# Side-chain replacements in a nanobody against an Asp23/Gls24 family protein

Target, an Asp23/Gls24 family envelope stress response protein from Bacillota: MKEFVGGSCYVANEVIDTVIAQAAAKVEGVSQVRGYDAKNGRLKSHYDKLIQTESQDGHLITALTLSVSRDAVIKDVVYQAQVAIKEEVESMFGLVCDRVDVVVI

Starting nanobody (VHH): QVQLQESGGGLVQPGGSLRLSCAASGSILDLGRTGWYRQAPGKQRELVAAILSSDGTIYADSVKGRFTISRDNAKNTVYLQMNSLKPEDTAVYYCTAAESVDSEKYWGQGTQVTVSS

The predicted pose of the binder on its target:
Amino acid sequence: MKEFVGGSCYVANEVIDTVIAQAAAKVEGVSQVRGYDAKNGRLKSHYDKLIQTESQDGHLITALTLSVSRDAVIKDVVYQAQVAIKEEVESMFGLVCDRVDVVVI
Amino acid sequence: QVQLQESGGGLVQPGGSLRLSCAASGSILDLGRTGWYRQAPGKQRELVAAILSSDGTIYADSVKGRFTISRDNAKNTVYLQMNSLKPEDTAVYYCTAAESVDSEKYWGQGTQVTVSS
């Protein structure tokens, strides 16, 4: 929960998870973010095991599941996804992103 | 469906320790993330600690370094080790598990922790 003199702002976990999925999906070499419907720009039903996010006291951790293009170097793609997610979450929500765990399938 | 049962609460002196357990039955704890919340009288319920399926953990600032969350998947059990307890830790502690189908959290009935001199 973030507060400012005129009130409080609560961000639903689905909003944060959508931003995370979108940031990962833009990374070169990511072929699919599981639980995310890139065509319609929204999370799929039952995404909760595939994209998991918790936040508290201005900090956030997340775990997501993605697949990597056949010719891409998995380690590099994962690193770029982690950086992209951290930057977007911190920019958009003002949270400190402490870890991004990635499961590659 | 998931049923959660907390145990291990009680009365303890400041500086003492307690270990909370949360046993899940019905479905298994691989439904996503699990965690502990607490609610003191007149206050909103707050996240104390959570553990993701990836074993990543997050803690409230007020408990970092004193509390440790852990999970034993073979026993379908989540633990909260609470050390160096303070009177401000007095609350009802609730275990949670998330079910991916509904995106709703399942909650136990809670266990009372009272830290008092």

The site spans target strands around Q52 to Q56, H59 to A63 and R99 to V103, plus loop residues H46, D48, K49 and D57. The binder's CDR2 lies against the strands, R33 in CDR1 forms salt bridges with target D48 and E54, and CDR3 meets target H46 and D48. Framework residues reach target Q56 and D57.

All structures and binding outcomes here are computed, and none comes from an experiment. Numbering is sequential along each chain, and every replacement is in the binder.

## Round 1: L31->W + S54->F

What do aromatic side chains in CDR1 and CDR2 do?

Result: The variant is predicted to bind far more weakly, so the starting design remains the running best. Binder S54 originally hydrogen-bonds to target D101, while L31 only grazes target K49. The variant cannot be placed reliably. Phenylalanine lacks a hydroxyl and may crowd the aspartate, though tryptophan could also contribute.

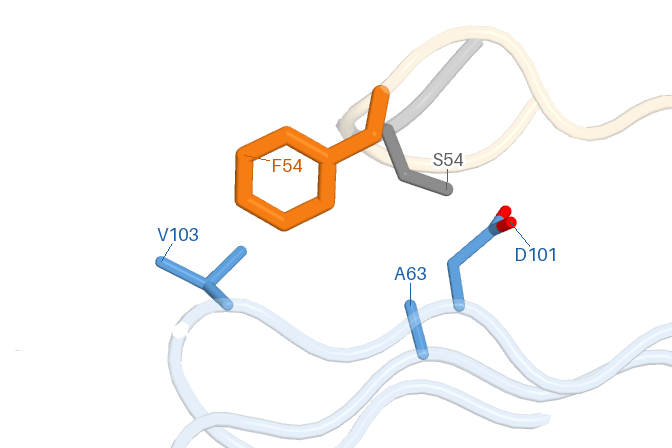
S54->F near target A63, D101 and V103, with the old side chain gray, the new one orange and target residues blue. These views use one predicted model apiece and draw its polar contacts as dashes; some don't hold up in repeat predictions, and the text doesn't count them.

## Round 2: L31->I + S54->T

How do beta-branched residues fare at these positions?

Result: The pair is expected to enhance affinity and becomes the running best. Binder T54 keeps the hydrogen bond to target D101 and adds contact with A63, plausibly through its extra methyl group. Binder I31 stays marginal beside target K49, and R33 loses its salt bridge to target D48. The contacts point to threonine, but its effect is not isolated.

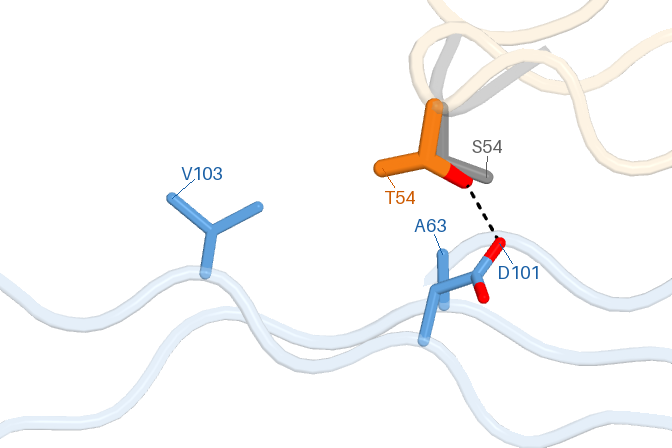
S54->T beside target A63, D101 and V103.

## Round 3: L52->I + D55->I

What happens with two isoleucines in CDR2?

Result: They are predicted to impair binding severely and are dropped. Binder L52 rests against target I61 and T62, while D55 skims target R99. No dependable complex emerges. Isoleucine branches nearer the backbone than leucine and may fit poorly, and removing aspartate may cost an attraction to the arginine.

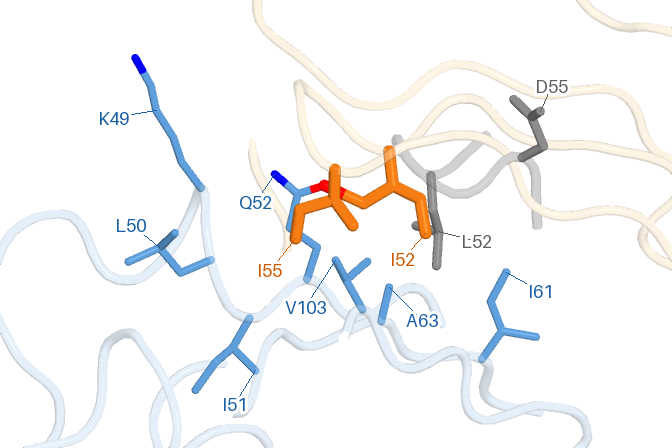
L52->I + D55->I with target Q52, I61 and A63.

## Round 4: A98->G + S100->I

Does trimming one CDR3 side chain and enlarging another matter?

Result: Predicted binding is about the same, and the running best stands. Binder position 98 brushes target D48 either way. The backbone hydrogen bond between binder S100 and target H46 gives way to faint contact between I100 and target D48, suggesting that this bond is dispensable.

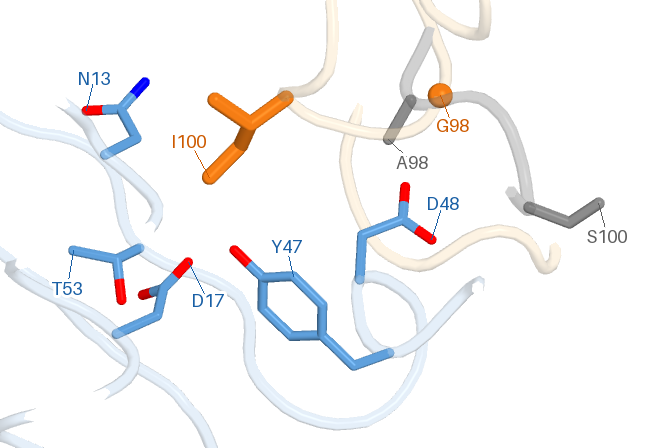
A98->G + S100->I near target Y47 and D48, with the old binder overlaid on the new pose.

## Round 5: L52->A + A98->I

What follows from less bulk in CDR2 and more in CDR3?

Result: This is expected to be a much weaker binder and is set aside. Its position on the target is uncertain. Alanine probably cannot fill the space binder L52 occupies against target I61 and T62, and isoleucine may crowd the spot where A98 approaches target D48.

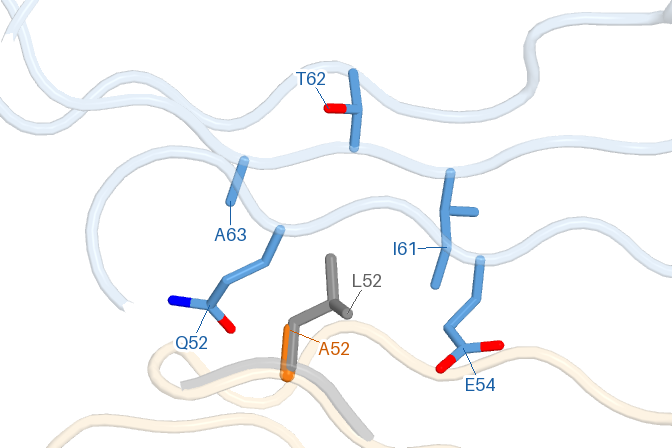
L52->A overlaid on the earlier pose, near target I61, T62 and A63.

## Round 6: L52->I + T57->N

How does isoleucine at 52 behave with another CDR2 partner?

Result: The pair is expected to reduce affinity sharply and is not kept. Binder T57 has only slight contact with target I61, and the variant gives no trustworthy contacts. Sharing I52 with round 3 suggests that leucine's shape matters, beyond its hydrophobicity.

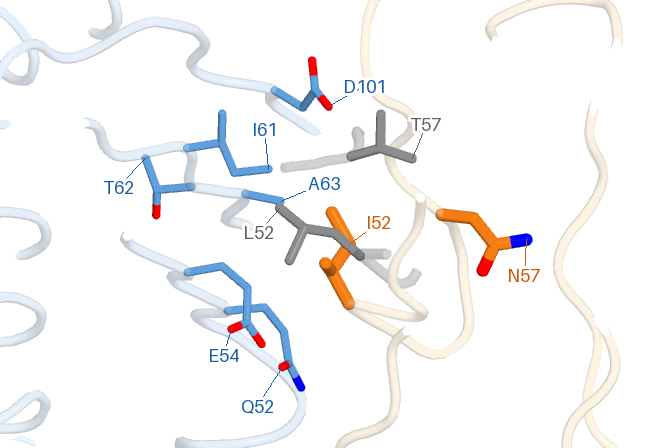
L52->I + T57->N beside target I61, T62 and A63.

## Round 7: G32->A + S103->F

What does added nonpolar bulk in CDR1 and CDR3 bring?

Result: The variant is predicted to bind more weakly, leaving the running best unchanged. Binder position 32 still grazes target Q52. Binder S103 lightly touches target Y47 and D48, whereas F103 finds no lasting partner, although V101 gains contact with target Y47. These small shifts do not clearly explain the loss.

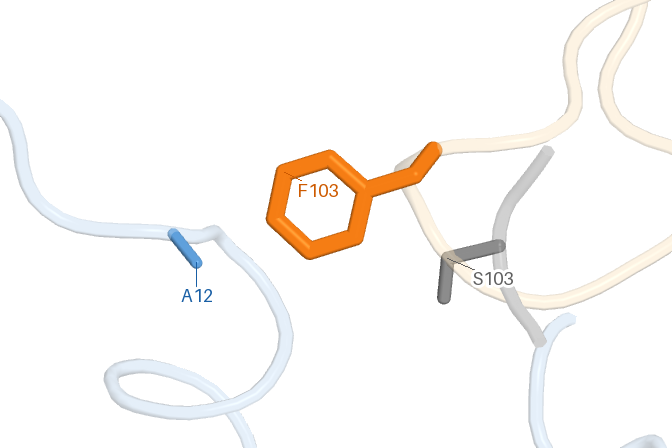
S103->F with target A12, the old binder overlaid on the new pose.

## Round 8: R33->K + A50->S

What about a different cation in CDR1 and a hydroxyl in CDR2?

Result: This design is predicted to bind more tightly and becomes the running best. Binder K33 retains the salt bridge to target E54 and trades arginine's contact with target Q52 for a hydrogen bond to the target T53 backbone. Binder S50 lies against target E54 as alanine did, but also hydrogen-bonds to it. Framework L47 and A60 gain contacts with target E54 and Q56, respectively. Together, the replacements seem to satisfy the glutamate's carboxylate more fully.

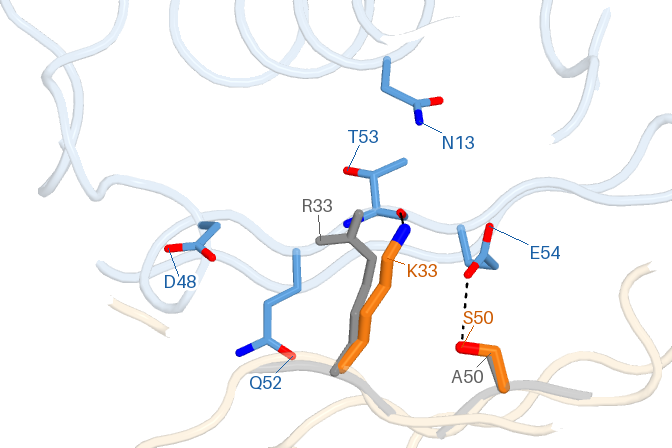
R33->K + A50->S with target Q52, T53 and E54.

## Round 9: D55->F + I58->Y

How does CDR2 respond to two aromatic rings?

Result: A much weaker binder is expected, and neither replacement is kept. Binder I58 nestles among target E54 to Q56 and H59 to I61. Tyrosine may be too large there, and F55 removes a negative charge near target R99, but no reliable structure shows which matters.

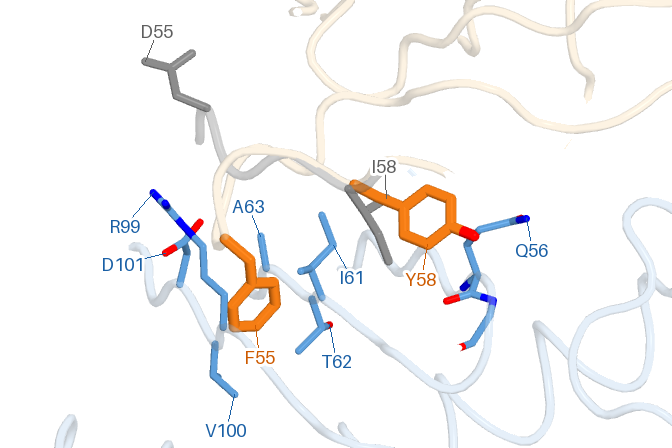
D55->F + I58->Y overlaid on the earlier pose, near target Q56, I61 and R99.

## Round 10: T54->G + Y59->I

What do smaller side chains do in CDR2?

Result: They are expected to reduce affinity, so the running best stays. Binder G54 makes a backbone hydrogen bond to target R99 but gives up threonine's hold on target A63 and D101, a plausible cost. Binder position 59 remains peripheral. Elsewhere, binder D30 and L52 gain contacts with target K49 and Q52, while I58 and V101 lose theirs with target L60 and H46.

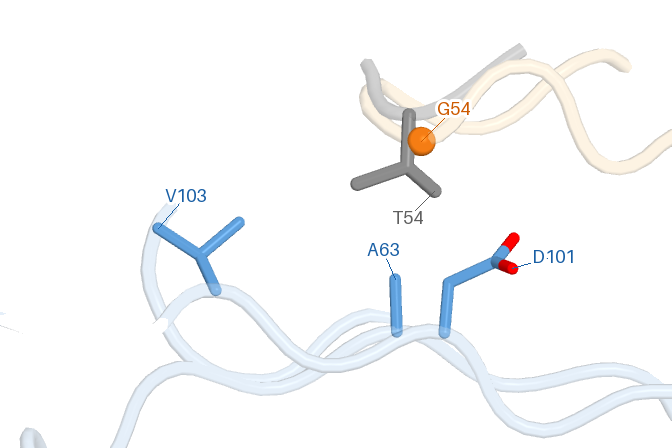
T54->G beside target A63, D101 and V103.

## Round 11: T54->E + S100->T

What comes of an acid in CDR2 and an extra methyl in CDR3?

Result: The pair is predicted to impair binding greatly and is discarded. No convincing arrangement is found. Glutamate would replace the hydroxyl bonded to target D101 with a like charge, which seems more disruptive than enlarging binder S100 against target K49.

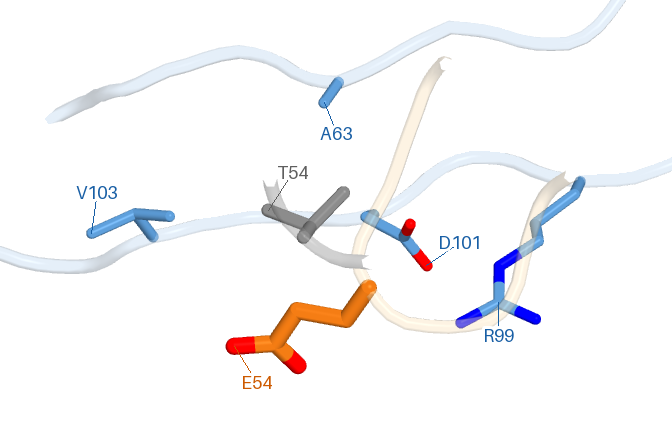
T54->E overlaid on the earlier pose, near target A63, R99 and D101.

## Round 12: D55->Y + T57->V

How do more hydrophobic residues fare at lightly engaged CDR2 positions?

Result: The variant is predicted to bind far more weakly and is dropped. Binder D55 and T57 merely brush target R99 and I61, and the new contacts are unresolved, so contacts explain little. These polar residues might support the loop's shape.

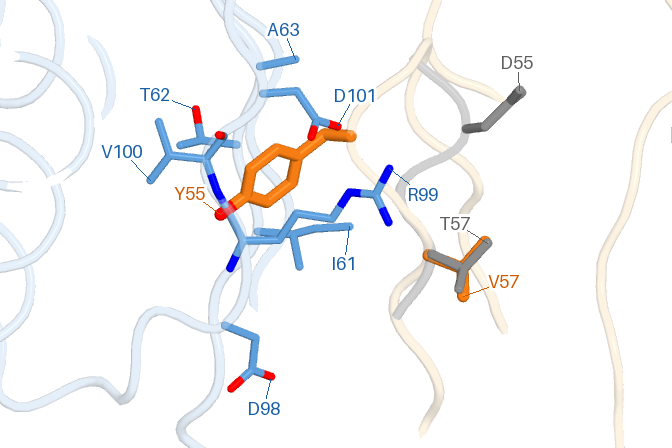
D55->Y + T57->V overlaid on the earlier pose, near target I61 and R99.

## Round 13: L52->R + T57->P

What happens when CDR2 takes arginine and proline?

Result: The replacements are expected to reduce affinity steeply and are not adopted. The binder has no credible placement. Arginine would bring charge to leucine's contact with target I61 and T62, while proline may distort the nearby binder backbone.

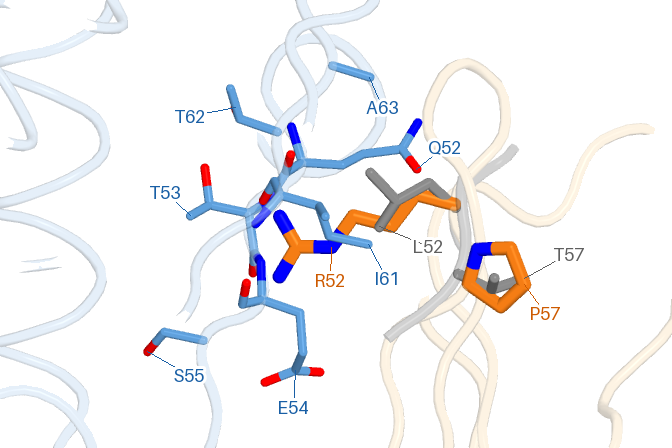
L52->R + T57->P overlaid on the earlier pose, near target I61 and T62.

## Round 14: K33->N + S50->Y

How do an amide and a phenol serve as partners for target E54?

Result: This is expected to be a far weaker binder, so K33 and S50 stay. Asparagine cannot supply lysine's salt bridge, and tyrosine probably carries its hydroxyl too far out to copy serine's hydrogen bond. The modelled complex is too uncertain to confirm either explanation.

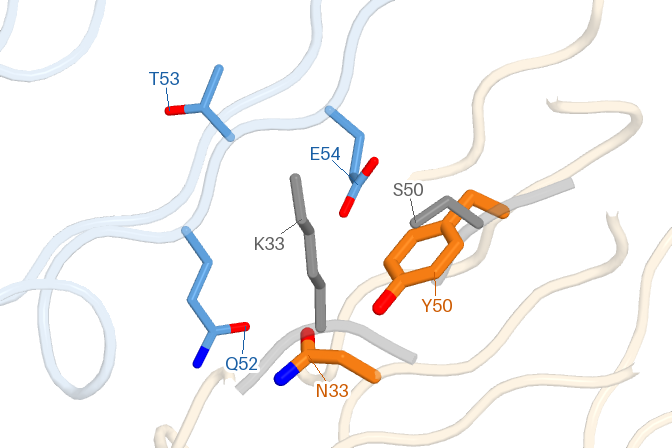
K33->N + S50->Y with target Q52, T53 and E54.

## Round 15: L52->Y + E99->F

What is the effect of a ring in both CDR2 and CDR3?

Result: Much weaker binding is predicted, and the running best holds. With no clear binding geometry, one inference is that tyrosine overfills leucine's place against target I61 and T62. Binder E99 only skirts target D48, though its replacement may contribute.

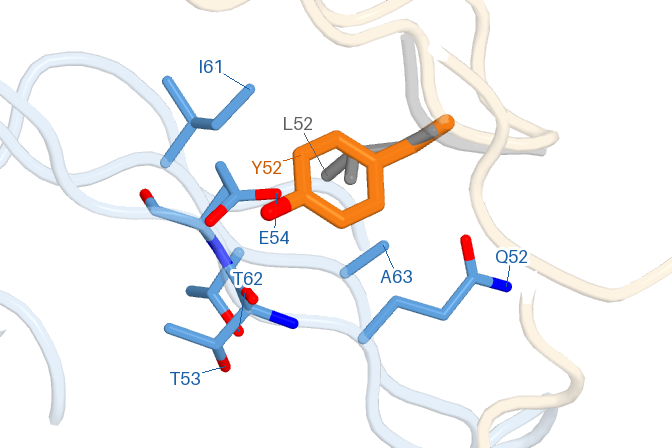
L52->Y overlaid on the earlier pose, near target Q52, I61 and T62.

## Round 16: T54->E + G56->R

How do opposite charges fare within CDR2?

Result: They are predicted to impair binding heavily and are left behind. The variant's contacts cannot be assigned. Glutamate may again repel target D101, and arginine may lack room where binder G56 passes target I61, R99 and D101.

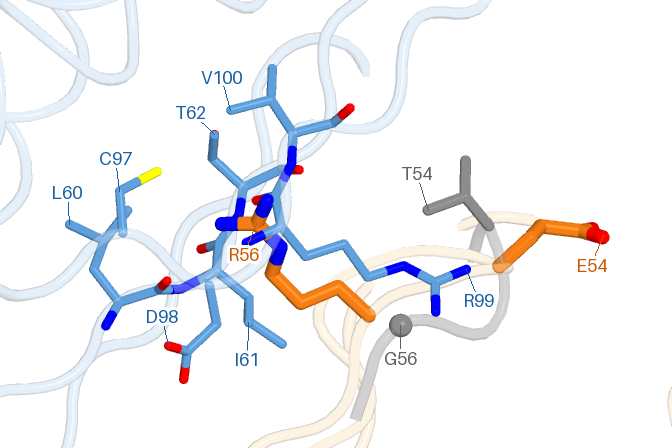
T54->E + G56->R overlaid on the earlier pose, near target I61, D98 and R99.

## Round 17: D55->R + I58->W

What do a charge reversal and a larger hydrophobe do in CDR2?

Result: The pair is expected to reduce affinity greatly and is rejected. No secure placement emerges. Binder R55 could repel target R99, and tryptophan, like tyrosine earlier, may not fit isoleucine's niche by target Q56 and I61.

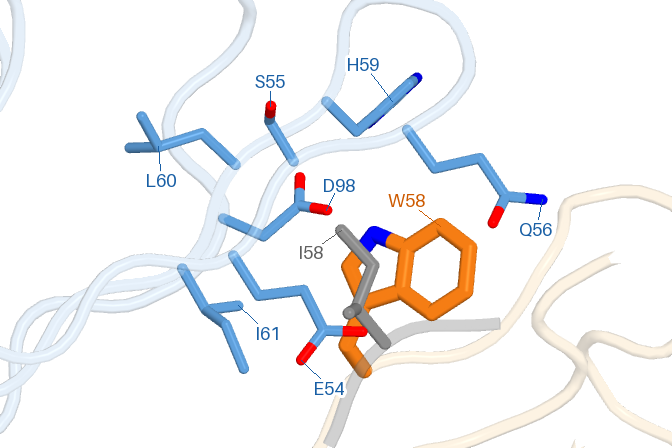
I58->W among target E54, Q56, H59 and I61.

## Round 18: L52->F + D55->I

How do purely nonpolar replacements compare at these CDR2 positions?

Result: The design is predicted to bind much more weakly and is not retained. Its interface is undetermined. A flat ring may match target I61 and T62 less well than leucine, but the loss of binder D55 near target R99 could equally be responsible.

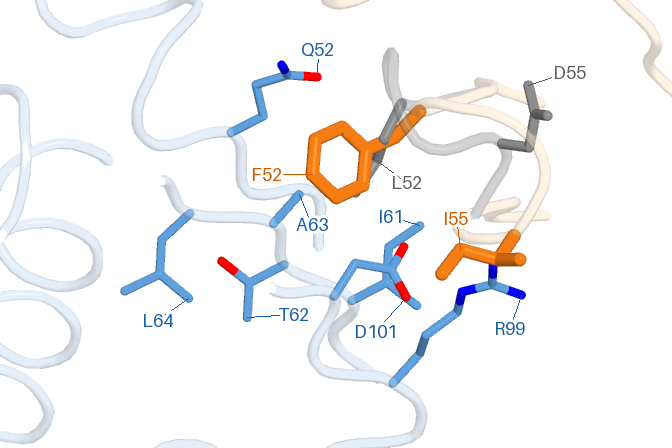
L52->F + D55->I overlaid on the earlier pose, near target I61, T62 and R99.

## Round 19: D102->E + S103->D

What happens with a longer acid and an added acid in CDR3?

Result: Affinity is expected to be essentially unchanged, so the running best remains. Binder D102 has a backbone hydrogen bond to target H46, and S103 leans on target D48. Neither new residue keeps a steady contact, and binder K33 sits less snugly against target E54. These CDR3 contacts apparently contribute little.

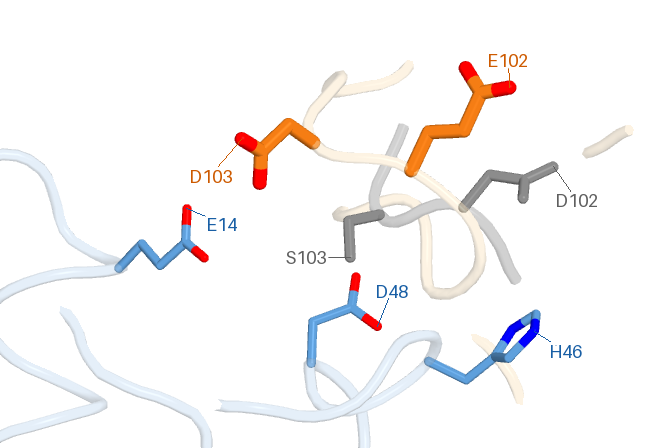
D102->E + S103->D near target E14, H46 and D48.

## The resulting design: L31->I + R33->K + A50->S + S54->T

The overall best carries the replacements from rounds 2 and 8. It is predicted to bind far more tightly than the start, with a confidently modelled interface.

Its sequence: QVQLQESGGGLVQPGGSLRLSCAASGSILDIGKTGWYRQAPGKQRELVASILSTDGTIYADSVKGRFTISRDNAKNTVYLQMNSLKPEDTAVYYCTAAESVDSEKYWGQGTQVTVSS

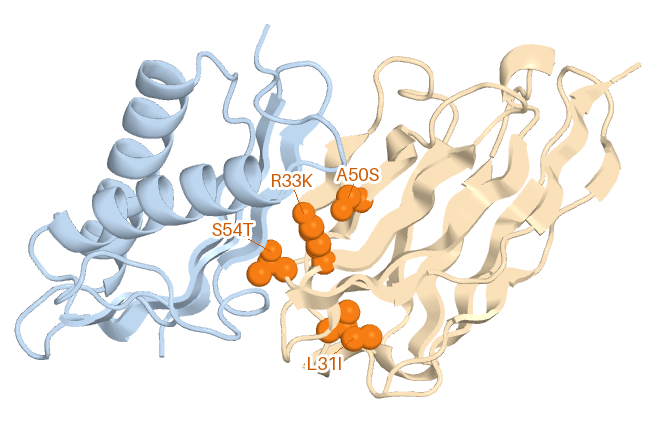
The whole final complex, with the target pale blue, the binder pale orange and side chains that differ from the start as orange spheres.

## What this target wants from a binder

The predictions favor well-fitted polar partners for the target's strand acids: lysine at binder 33 with serine at 50 for target E54, and a small hydroxyl side chain at 54, preferably threonine, for target D101 and neighbouring A63. They also favor keeping the aliphatic binder L52 and I58 around target I61. Binder S53 hydrogen-bonds to target Q52, and framework L47, A60 and D61 extend the interface over target Q56 and D57, though none of these is varied.

The predictions disfavor reshaping binder L52, aromatics at 50, 54 or 58, glutamate or glycine at 54, and replacing D55, G56 or T57 despite their light contacts. CDR3 accepts some changes without predicted gain. Because all replacements come in pairs, these preferences for individual positions remain inferences.